The binder covered a surface of a bacterial cyclase formed by loops and short helical segments, where aromatic and aliphatic side chains lay among polar groups and exposed backbone. The starting design was a helical minibinder of 68 residues. All structures and effects on binding described here were computed, and none was tested experimentally.

Target sequence: MCDSDHRAGTGWKGWRALPPQQPWMPKGPWRDLTYPLGPDVPRATVFPQPAFRRLKSLPADPLNVTEMQMVVHIGTHVDAPRHFFADGPAFHDIALERLCGPGVVLRVARGAGEAIGVADLQAQQALVQPGDIVAIDTGWSRYAGTPQYHDHPYLDVEAARWLVERGVKLAAFDVPTPDLPLARRPAGYDWPAHHVLLGHGVLVSENVYGLGELAGQRVEFAFMALNIVDSDGAPARVMARPVQAGGMAA

Starting binder sequence: MTLEELRELFKEYFNDNIEYFETVKEIRGAKTVEDLAEFLINESPLLQFFGERAERFLKRLRERRGES

This is the structural model for those sequences.
């Protein structure tokens, strides 16, 4: 009958159209926004540590070869809609234009367990253009490696809707998740920020590092994620550089 | 039961995720086993992430607290 219509998290809503990009030019060097991927990489504590096994080692072997096993949602990474939507695109289906391009870093000063609301974003709306990548700088990366990192601010559902309606194509966060910290979740918590963002084709990146020096500036982002077949997410080398308007696109 | 006994029970079911236990304890400021056990039983996302293993852990925890 209609059992497919009653599924939780029903119906990925499709990609929202992107406007033509305006030309830009770099005005500063690339900054690396990526946590080193090692045993202590930031991760949701319900996920295991990444594992690294040296299969071959110098000088006993003629080369070094390392095998890695990891959850694709640890460290600095990008979520695909498949993360929350069975009918959503997997990572290998994502067009490159959704993973790179101009945008802005928005500074938002909120404390442990506090909501980032529409007012926080709307106060800076002049900085955001349709089609932008938006990174939220809460300053929380200063707590990486400590329990405090996991008691982070979160994006309330209306703020997530604001990002969708503003035409943002990727939202990046310097915290483990835009949803409530694990330790603060009520029973039956349903990831409202992820559902709104991913459901409307706004990609989500988590554990982004080093945003503070870019706050308030136009930047070019690159989310160089692994092109993993059928994946719900991918680790990424994330970088950004300041830009200015100008220049003819090639 | 003591906090250490609760920790060891959690580790029996979730050895690879002991960091979750420690982080929840720290963030919630739990000073007593009762505070932490109440969160784990009633509010924790364990069932969402671990399913049947979480059900077995929670049953065992309730038994140890005398709630069977």
């Amino acid at each position: 009958m209609c059992d497919s219509d009653h599924r939780a998290g029903t119906g990925w809503k499709g990609w929202r159209a992107l406007p033509p990009q305006q030309p830009w030019m770099p005005k500063g060097p690339w900054r690396d926004l990526t946590y080193p991927l090692g045993p202590d990489v930031p991760r949701a504590t319900v996920f295991p540590q990444p594992a690294f096994r040296r299969l071959k080692s110098l000088p006993a072997d003629p080369l070094n070869v390392t095998e890695m096993q990891m959850v694709v949602h640890i460290g600095t990474h990008v979520d695909a809609p498949r993360h929350f939507f069975a009918d959503g695109p997997a990572f290998h289906d994502i067009a490159l234009e959704r993973l790179c391009g101009p945008g802005v870093v928005l500074r938002v000063a909120r404390g442990a367990g506090e909501a980032i609301g529409v007012a926080d974003l709307q106060a800076q709306q002049a900085l955001v253009q349709p089609g932008d990548i938006v990174a939220i700088d809460t300053g929380w990366s200063r707590y990486a490696g400590t329990p405090q990192y996991h008691d982070h601010p979160y994006l309330d559902v209306e703020a997530a809707r604001w990002l969708v309606e503003r035409g943002v194509k990727l939202a990046a966060f310097d915290v483990p998740t835009p949803d409530l910290p694990l330790a603060r979740r009520p029973a039956g918590y349903d990831w409202p920020a992820h559902h709104v963002l991913l459901g409307h084709g706004v990609l989500v990146s988590e554990n982004v590092y080093g945003l503070g020096e870019l706050a308030g500036q136009r930047v070019e982002f690159a989310f160089m994620a692994l092109n993993i077949v059928d994946s719900d997410g991918a680790p990424a080398r994330v970088m950004a550089r300041p830009v200015q308007a100008g220049g003819m696109a090639a | 039961m003591t906090l250490e006994e609760l920790r060891e029970l959690f580790k029996e079911y979730f050895n690879d995720n002991i960091e979750y236990f420690e982080t929840v304890k720290e963030i919630r400021g739990a000073k007593t086993v009762e505070d932490l056990a109440e969160f784990l039983i009633n509010e924790s996302p364990l069932l969402q992430f671990f399913g049947e293993r979480a059900e077995r852990f929670l049953k065992r925890l309730r038994e140890r607290r005398g709630e069977s």

In the starting model, binder helix 2 ran from target R43 and T45 to P147, H150 and A183. Helix 3 also reached A183, while helix 4 lay against target V46, F47, L182 and W191. Each mutant was built on the current lead, initially the starting design, and compared with it.

## Mutant 1: N17Q+E26F

In complex with the target, the N17Q+E26F variant was predicted to have enhanced affinity. Binder N17, in a loop, had formed a hydrogen bond with the backbone of target V46. The longer glutamine kept this bond and also rested against V46. In helix 2, E26 had contacted target P147, and phenylalanine extended that contact to Q148. An aromatic ring plausibly suited the nonpolar proline better than a carboxylate did, although the contributions of the two mutations were not separated. Both were carried forward in the new lead.

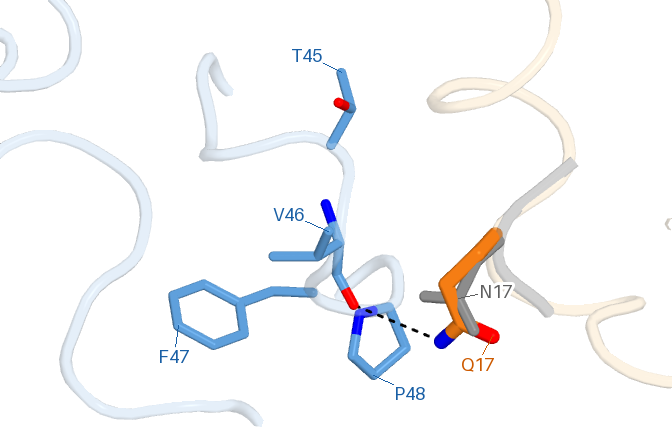
N17Q is shown with target T45, V46, F47 and P48, with the old side chain in gray, the new one in orange and target residues in blue. Throughout, dashed lines are the polar contacts of just the one model drawn; the discussion ignores those that don't recur across predictions.

## Mutant 2: R28N

Modeling suggested that, upon R28N, the binder lost affinity for the target. R28, in helix 2, had made a hydrogen bond to the backbone of target A183, whereas asparagine found no lasting partner. The neighboring binder residue I27 also lost contact with target H150 and A183. Asparagine can donate hydrogen bonds but was probably too short to supply this one, which may have steadied the end of the helix. R28 was retained.

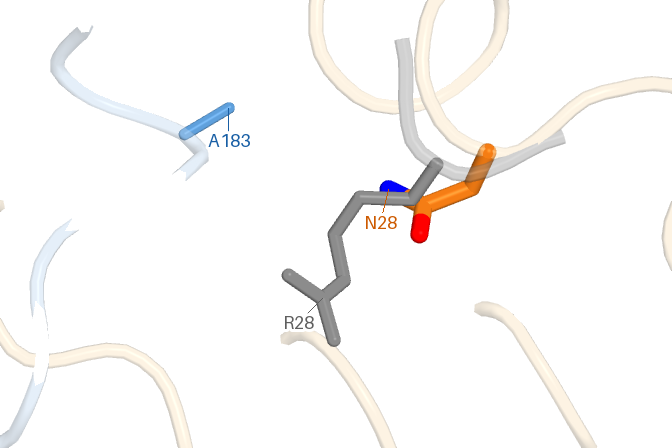
R28N is shown with target A183.

## Mutant 3: D16W

Given D16W, the model anticipated greatly diminished binding. D16, in a binder loop, had only grazed target P48, and the tryptophan mutant could not be placed reliably on the target. A bulky indole may have crowded the edge of the interface or disturbed the loop, but the slight original contact did not explain so large an effect. The mutation was discarded.

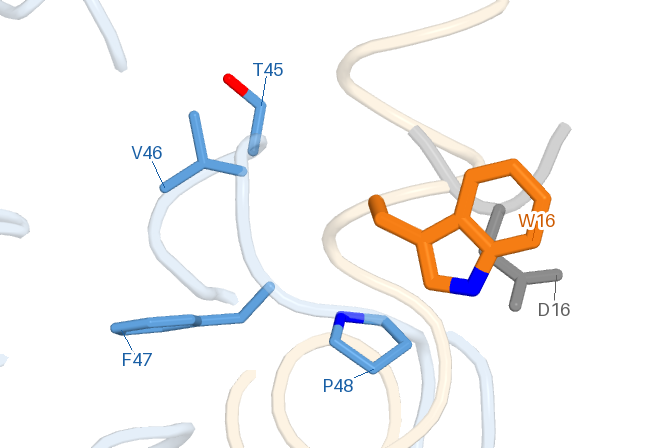
D16W is shown with target T45, V46, F47 and P48, with the mutant laid onto the earlier design's pose.

## Mutant 4: R28H+F49Y

R28H+F49Y was flagged for a possible large loss of affinity. In the current lead, R28 bonded to the backbone of target A183, and F49 in helix 4 lay among target V46, F47, L182 and W191. The mutant yielded no dependable binding geometry. Histidine lacks the reach of arginine, and tyrosine would bring a hydroxyl into nonpolar surroundings, so either mutation could have been responsible. Neither was kept.

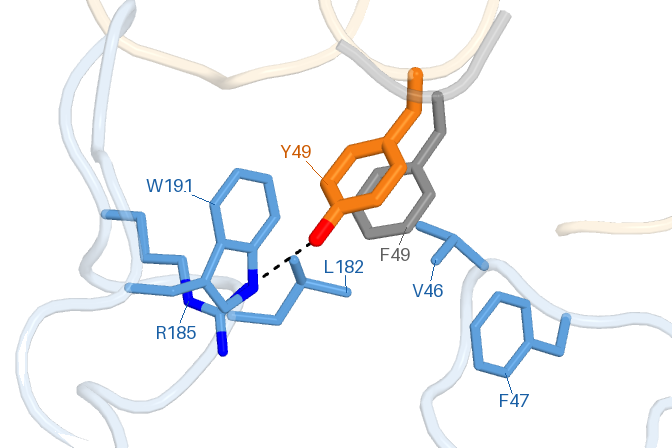
F49Y is shown with target V46, F47, L182, R185 and W191.

## Mutant 5: I27L

Introducing I27L into the binder lowered its predicted affinity for the target. At this helix 2 position, leucine touched target H150, D151 and A183, just as isoleucine had, but the adjacent binder F26 lost its contact with target Q148. Because the two isomers differ in branching and hardly in size, the result suggested that side-chain shape influenced how the helix was seated. I27 remained in the lead.

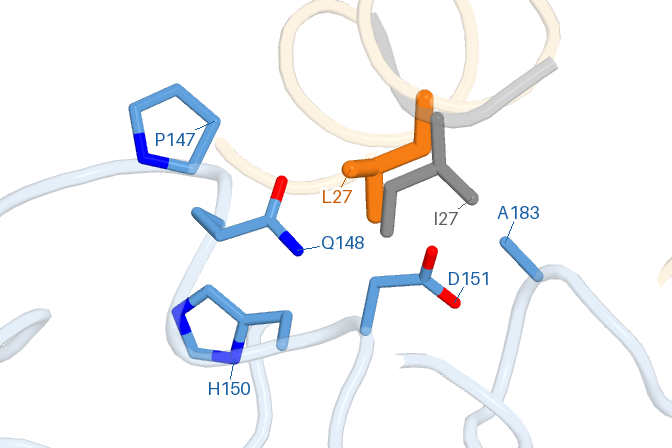
I27L is shown with target P147, Q148, H150, D151 and A183.

## Mutant 6: F39Q+F49I

With F39Q+F49I installed, the design was expected to be a far inferior binder. F39, in helix 3, had leaned on target A183, and glutamine made no persistent contact there. Isoleucine at binder position 49 held on to target V46 but no longer reached F47, L182 or W191. Binder D16 settled against target P48, a small addition beside these losses. Removing both aromatic rings probably left much of the hydrophobic surface poorly covered, though the cost could not be divided between them. The lead was unchanged.

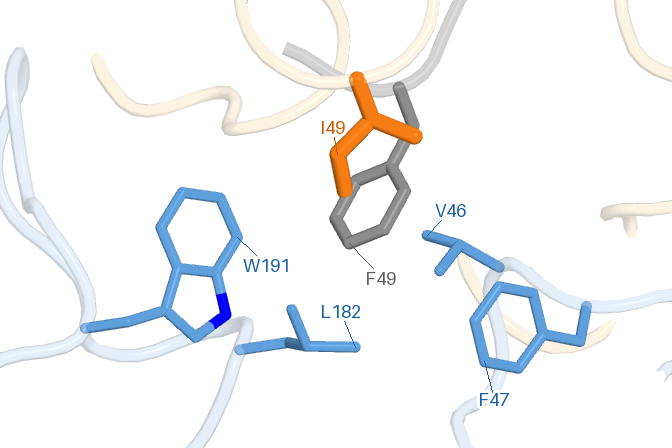
F49I is shown with target V46, F47, L182 and W191.

## Mutant 7: T23S+F49I

For the binder in complex with the target, T23S+F49I was computed to be a strongly affinity-reducing change. T23, in helix 2, had rested against target H150, and F49 had occupied the hydrophobic patch around target V46 and W191. The model gave no trustworthy arrangement for this mutant. Both mutations removed nonpolar bulk, a methyl group in one case and an aromatic ring in the other. F49I was shared with mutant 6, which made it a likely contributor, but it was never examined alone. Both mutations were dropped.

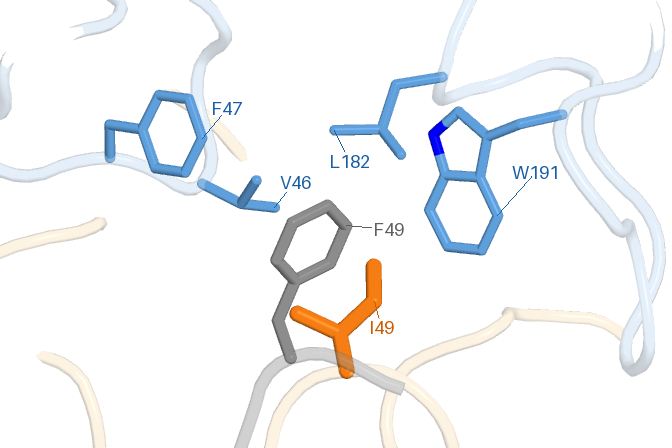
F49I is shown with target V46, F47, L182 and W191.

## Mutant 8: D16E

Modeling suggested that the binder gained affinity upon D16E. Aspartate had only brushed target P48 from its loop, whereas glutamate lay properly against it. The extra methylene probably supplied reach and a little nonpolar surface while preserving the negative charge. Taken with D16W, this suggested that the position accepted a modest, flexible extension more readily than a large ring. D16E joined N17Q and E26F in the lead.

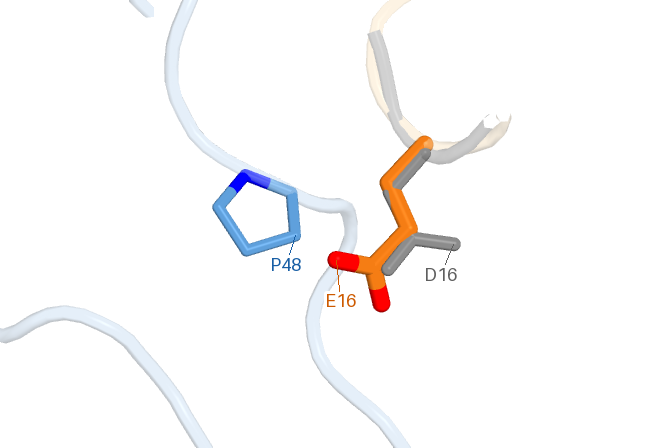
D16E is shown with target P48.

## Mutant 9: Y20F+F39Y+F49L

Given Y20F+F39Y+F49L, binding was expected to be diminished. Phenylalanine at position 20, in helix 2, preserved the tyrosine's contacts with target T45, V46 and L182. Y39 only skimmed target L182 and A183, where F39 had sat against A183. In the current lead F49 contacted target V46, F47 and W191, and leucine gave up F47. Binder V24 also parted from target A183, and binder P45 from target L182. The interface thus appeared looser in several places, with no single mutation isolated as the cause. The combination was not adopted.

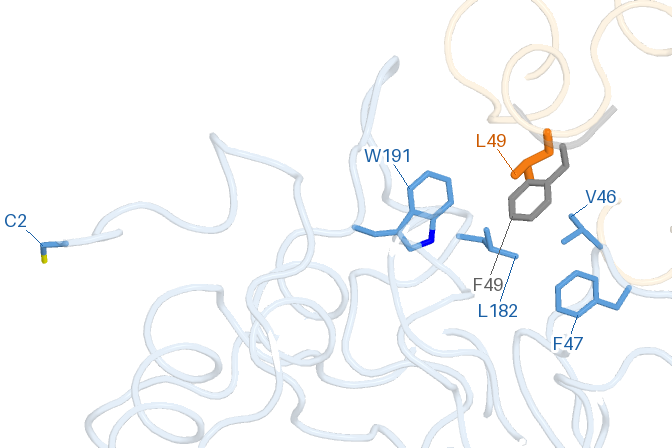
F49L is shown with target C2, V46, F47, L182 and W191.

## Mutant 10: F49L

F49L alone was flagged for a possible affinity loss. Leucine again touched target V46 and W191 without reaching F47, and binder P45 again lost target L182. This mutation was therefore sufficient to produce a decline like that of mutant 9, leaving the effects of Y20F and F39Y unresolved. Hydrophobicity alone did not seem to satisfy the site, which probably needed the broad, flat phenyl ring to span it. F49 was retained.

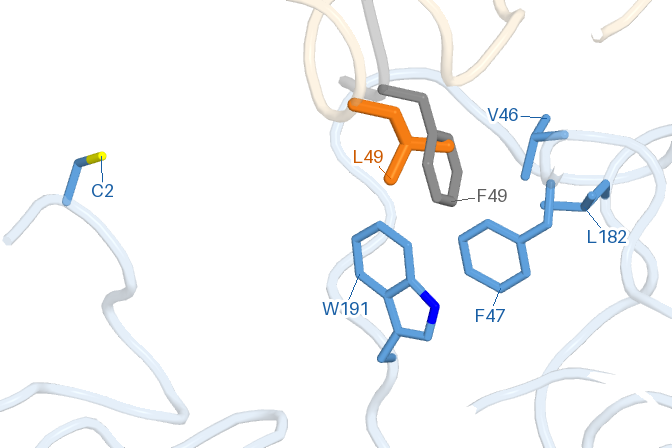
F49L is shown with target C2, V46, F47, L182 and W191.

## Mutant 11: I27W+P45V+F50L

Introducing I27W+P45V+F50L sharply lowered the computed affinity. Binder I27 had contacted target H150, D151 and A183, while in helix 4, P45 had touched target L182 and F50 had touched target V46. The position of the mutant on the target was too uncertain for new contacts to be assigned. Tryptophan was plausibly too large for a site sensitive even to leucine, but the two helix 4 mutations could also have contributed. The current lead stood.

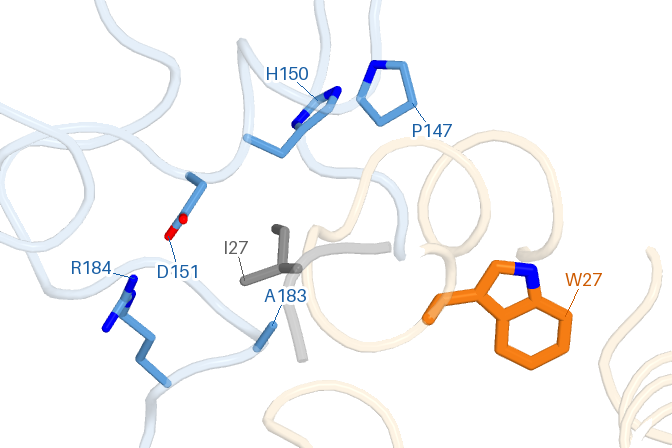
I27W is shown with target P147, H150, D151, A183 and R184, with the mutant laid onto the earlier design's pose.

## Mutant 12: N42M

With N42M installed, the design was predicted to be a much poorer binder. N42, in helix 3, had made only glancing contact with target A187, yet the methionine mutant had no well-defined placement. The contacts did not account for this result. One possibility was that asparagine supported the binder's own structure near the turn into helix 4. N42 was kept.

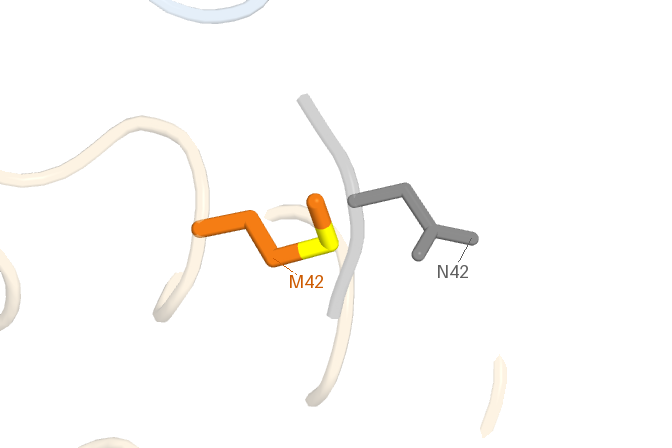
N42M is shown with the mutant laid onto the earlier design's pose, with no target residue close enough to be drawn.

## Mutant 13: Q48F

In the modeled complex, Q48F was a strongly affinity-reducing change. Binder Q48, in helix 4, had formed a hydrogen bond with the backbone of target Y189 while lying against W191. Phenylalanine still touched W191 but could not make the bond, and binder F49 lost its own contact with W191. The new ring thus appeared to remove a polar anchor and to interfere with its neighbor. The mutation was rejected.

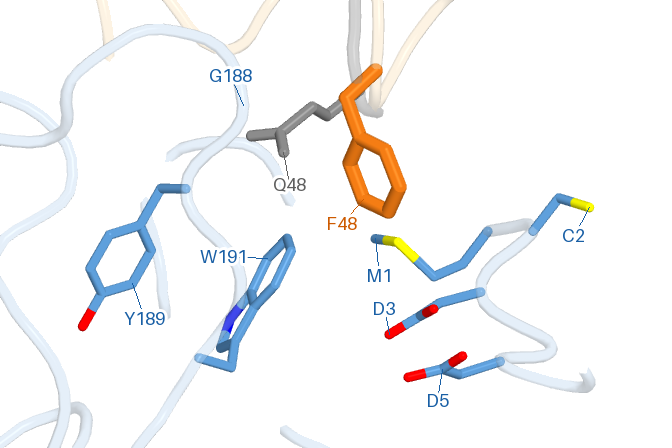
Q48F is shown with target M1, C2, D3, D5, G188, Y189 and W191.

## Mutant 14: A30F+F39Y+P45V

Modeling suggested that, upon A30F+F39Y+P45V, the binder gained affinity for the target. Loop position 30 had no consistent target contact as either alanine or phenylalanine. Y39 exchanged the nonpolar contact of F39 with target A183 for a hydrogen bond to its backbone, presumably through the added hydroxyl. V45 kept the proline's contact with target L182 and also reached R185. Elsewhere, binder T23 met target T45, and binder S44 lay against target A187 and bonded to the backbone of G188.

Replacing proline may have let the start of helix 4 settle closer to this target loop, but no mutation could be credited individually. F39Y and P45V had each appeared in a mutant with lower predicted affinity, so those results had been poor guides to their value in another combination. All three mutations entered the lead.

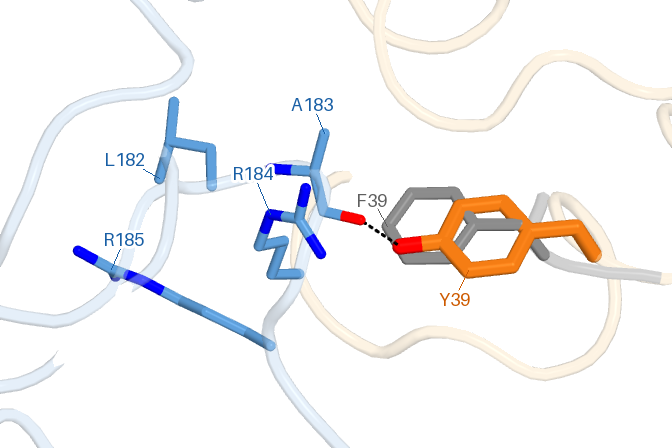
F39Y is shown with target L182, A183, R184 and R185.

## Mutant 15: E19D+I27R

Given E19D+I27R, the model anticipated severely diminished binding. E19, in helix 2, had formed a salt bridge with target R43, and it both rested on T45 and shared a backbone hydrogen bond with it. I27 had fitted against target H150, D151 and A183. No credible bound arrangement emerged for the mutant. The shorter aspartate may have strained the salt bridge, while arginine put a long, charged group in place of a compact nonpolar one, with no evident benefit from the nearby D151. Their effects were not separated, and neither was carried forward.

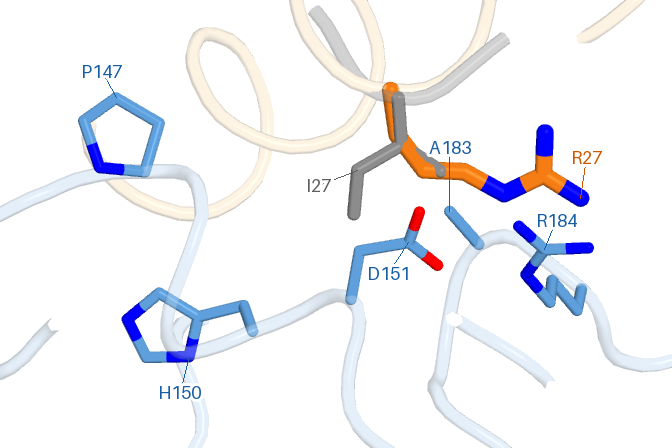
I27R is shown with target P147, H150, D151, A183 and R184.

## Mutant 16: F49N

F49N was flagged for a possible large affinity loss. Binder F49 had bridged target V46, F47 and W191, and with asparagine the model could not settle on a complex. A small polar amide would cover little of this patch and would be costly to bury without hydrogen-bond partners. This agreed with the milder predicted loss for leucine, which was at least nonpolar. The lead was unchanged.

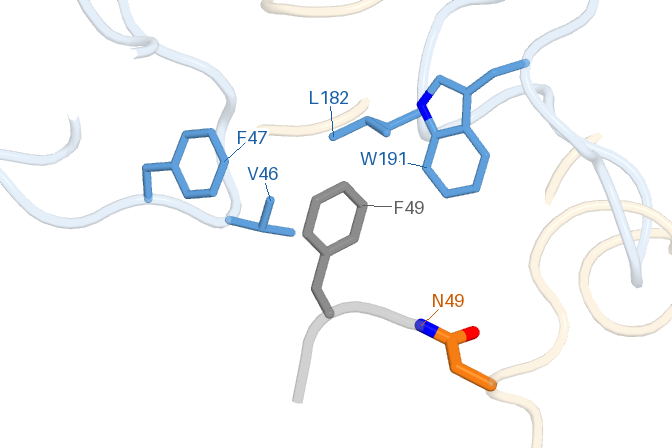
F49N is shown with target V46, F47, L182 and W191, with the mutant laid onto the earlier design's pose.

## Final design and preferences of the target

The best design was mutant 14, which carried D16E+N17Q+E26F+A30F+F39Y+P45V relative to the start. Its predicted binding was far better than that of the starting design, and its interface was modeled with confidence.

Final binder sequence: MTLEELRELFKEYFNEQIEYFETVKFIRGFKTVEDLAEYLINESVLLQFFGERAERFLKRLRERRGES

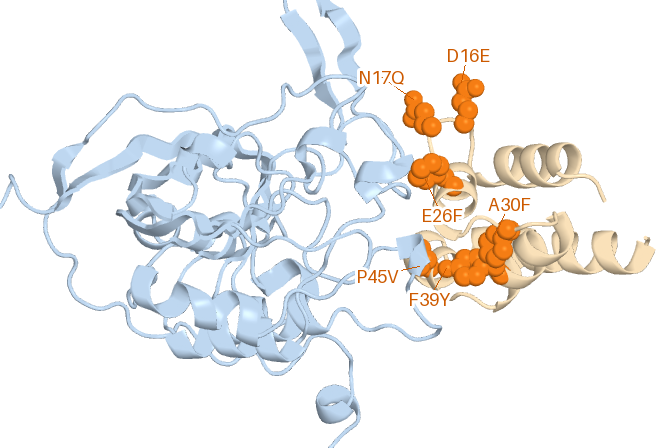
The whole final complex is shown with the target in pale blue, the binder in pale orange and the side chains that differ from the start as orange spheres.

Some contacts had shifted along the way. In the final model, binder Q17 formed hydrogen bonds with target R43 and Q49, binder I18 lay against target V46, F47 and P48, and E16 was no longer among the main contacts.

The predictions favored a hydrophobic center with phenylalanine at binder position 49, spanning target V46, F47 and W191 and supported by binder I18, Y20 and F50. Along helix 2, they favored the branching of isoleucine at position 27, against target H150, D151 and A183. Around this center, they favored polar side chains long enough to reach the target backbone, namely R28 to target A183 and Q48 to target Y189. Glutamate was preferred at position 16, and the salt bridge from binder E19 to target R43 persisted in the final design. Q17, F26, Y39 and V45 were favored only within combinations, as was F30, which had no evident interface role.

The predictions argued against smaller or more polar residues at binder position 49, against shortening R28 or replacing I27, and against installing large hydrophobic groups in place of the polar residues at positions 16, 42 and 48.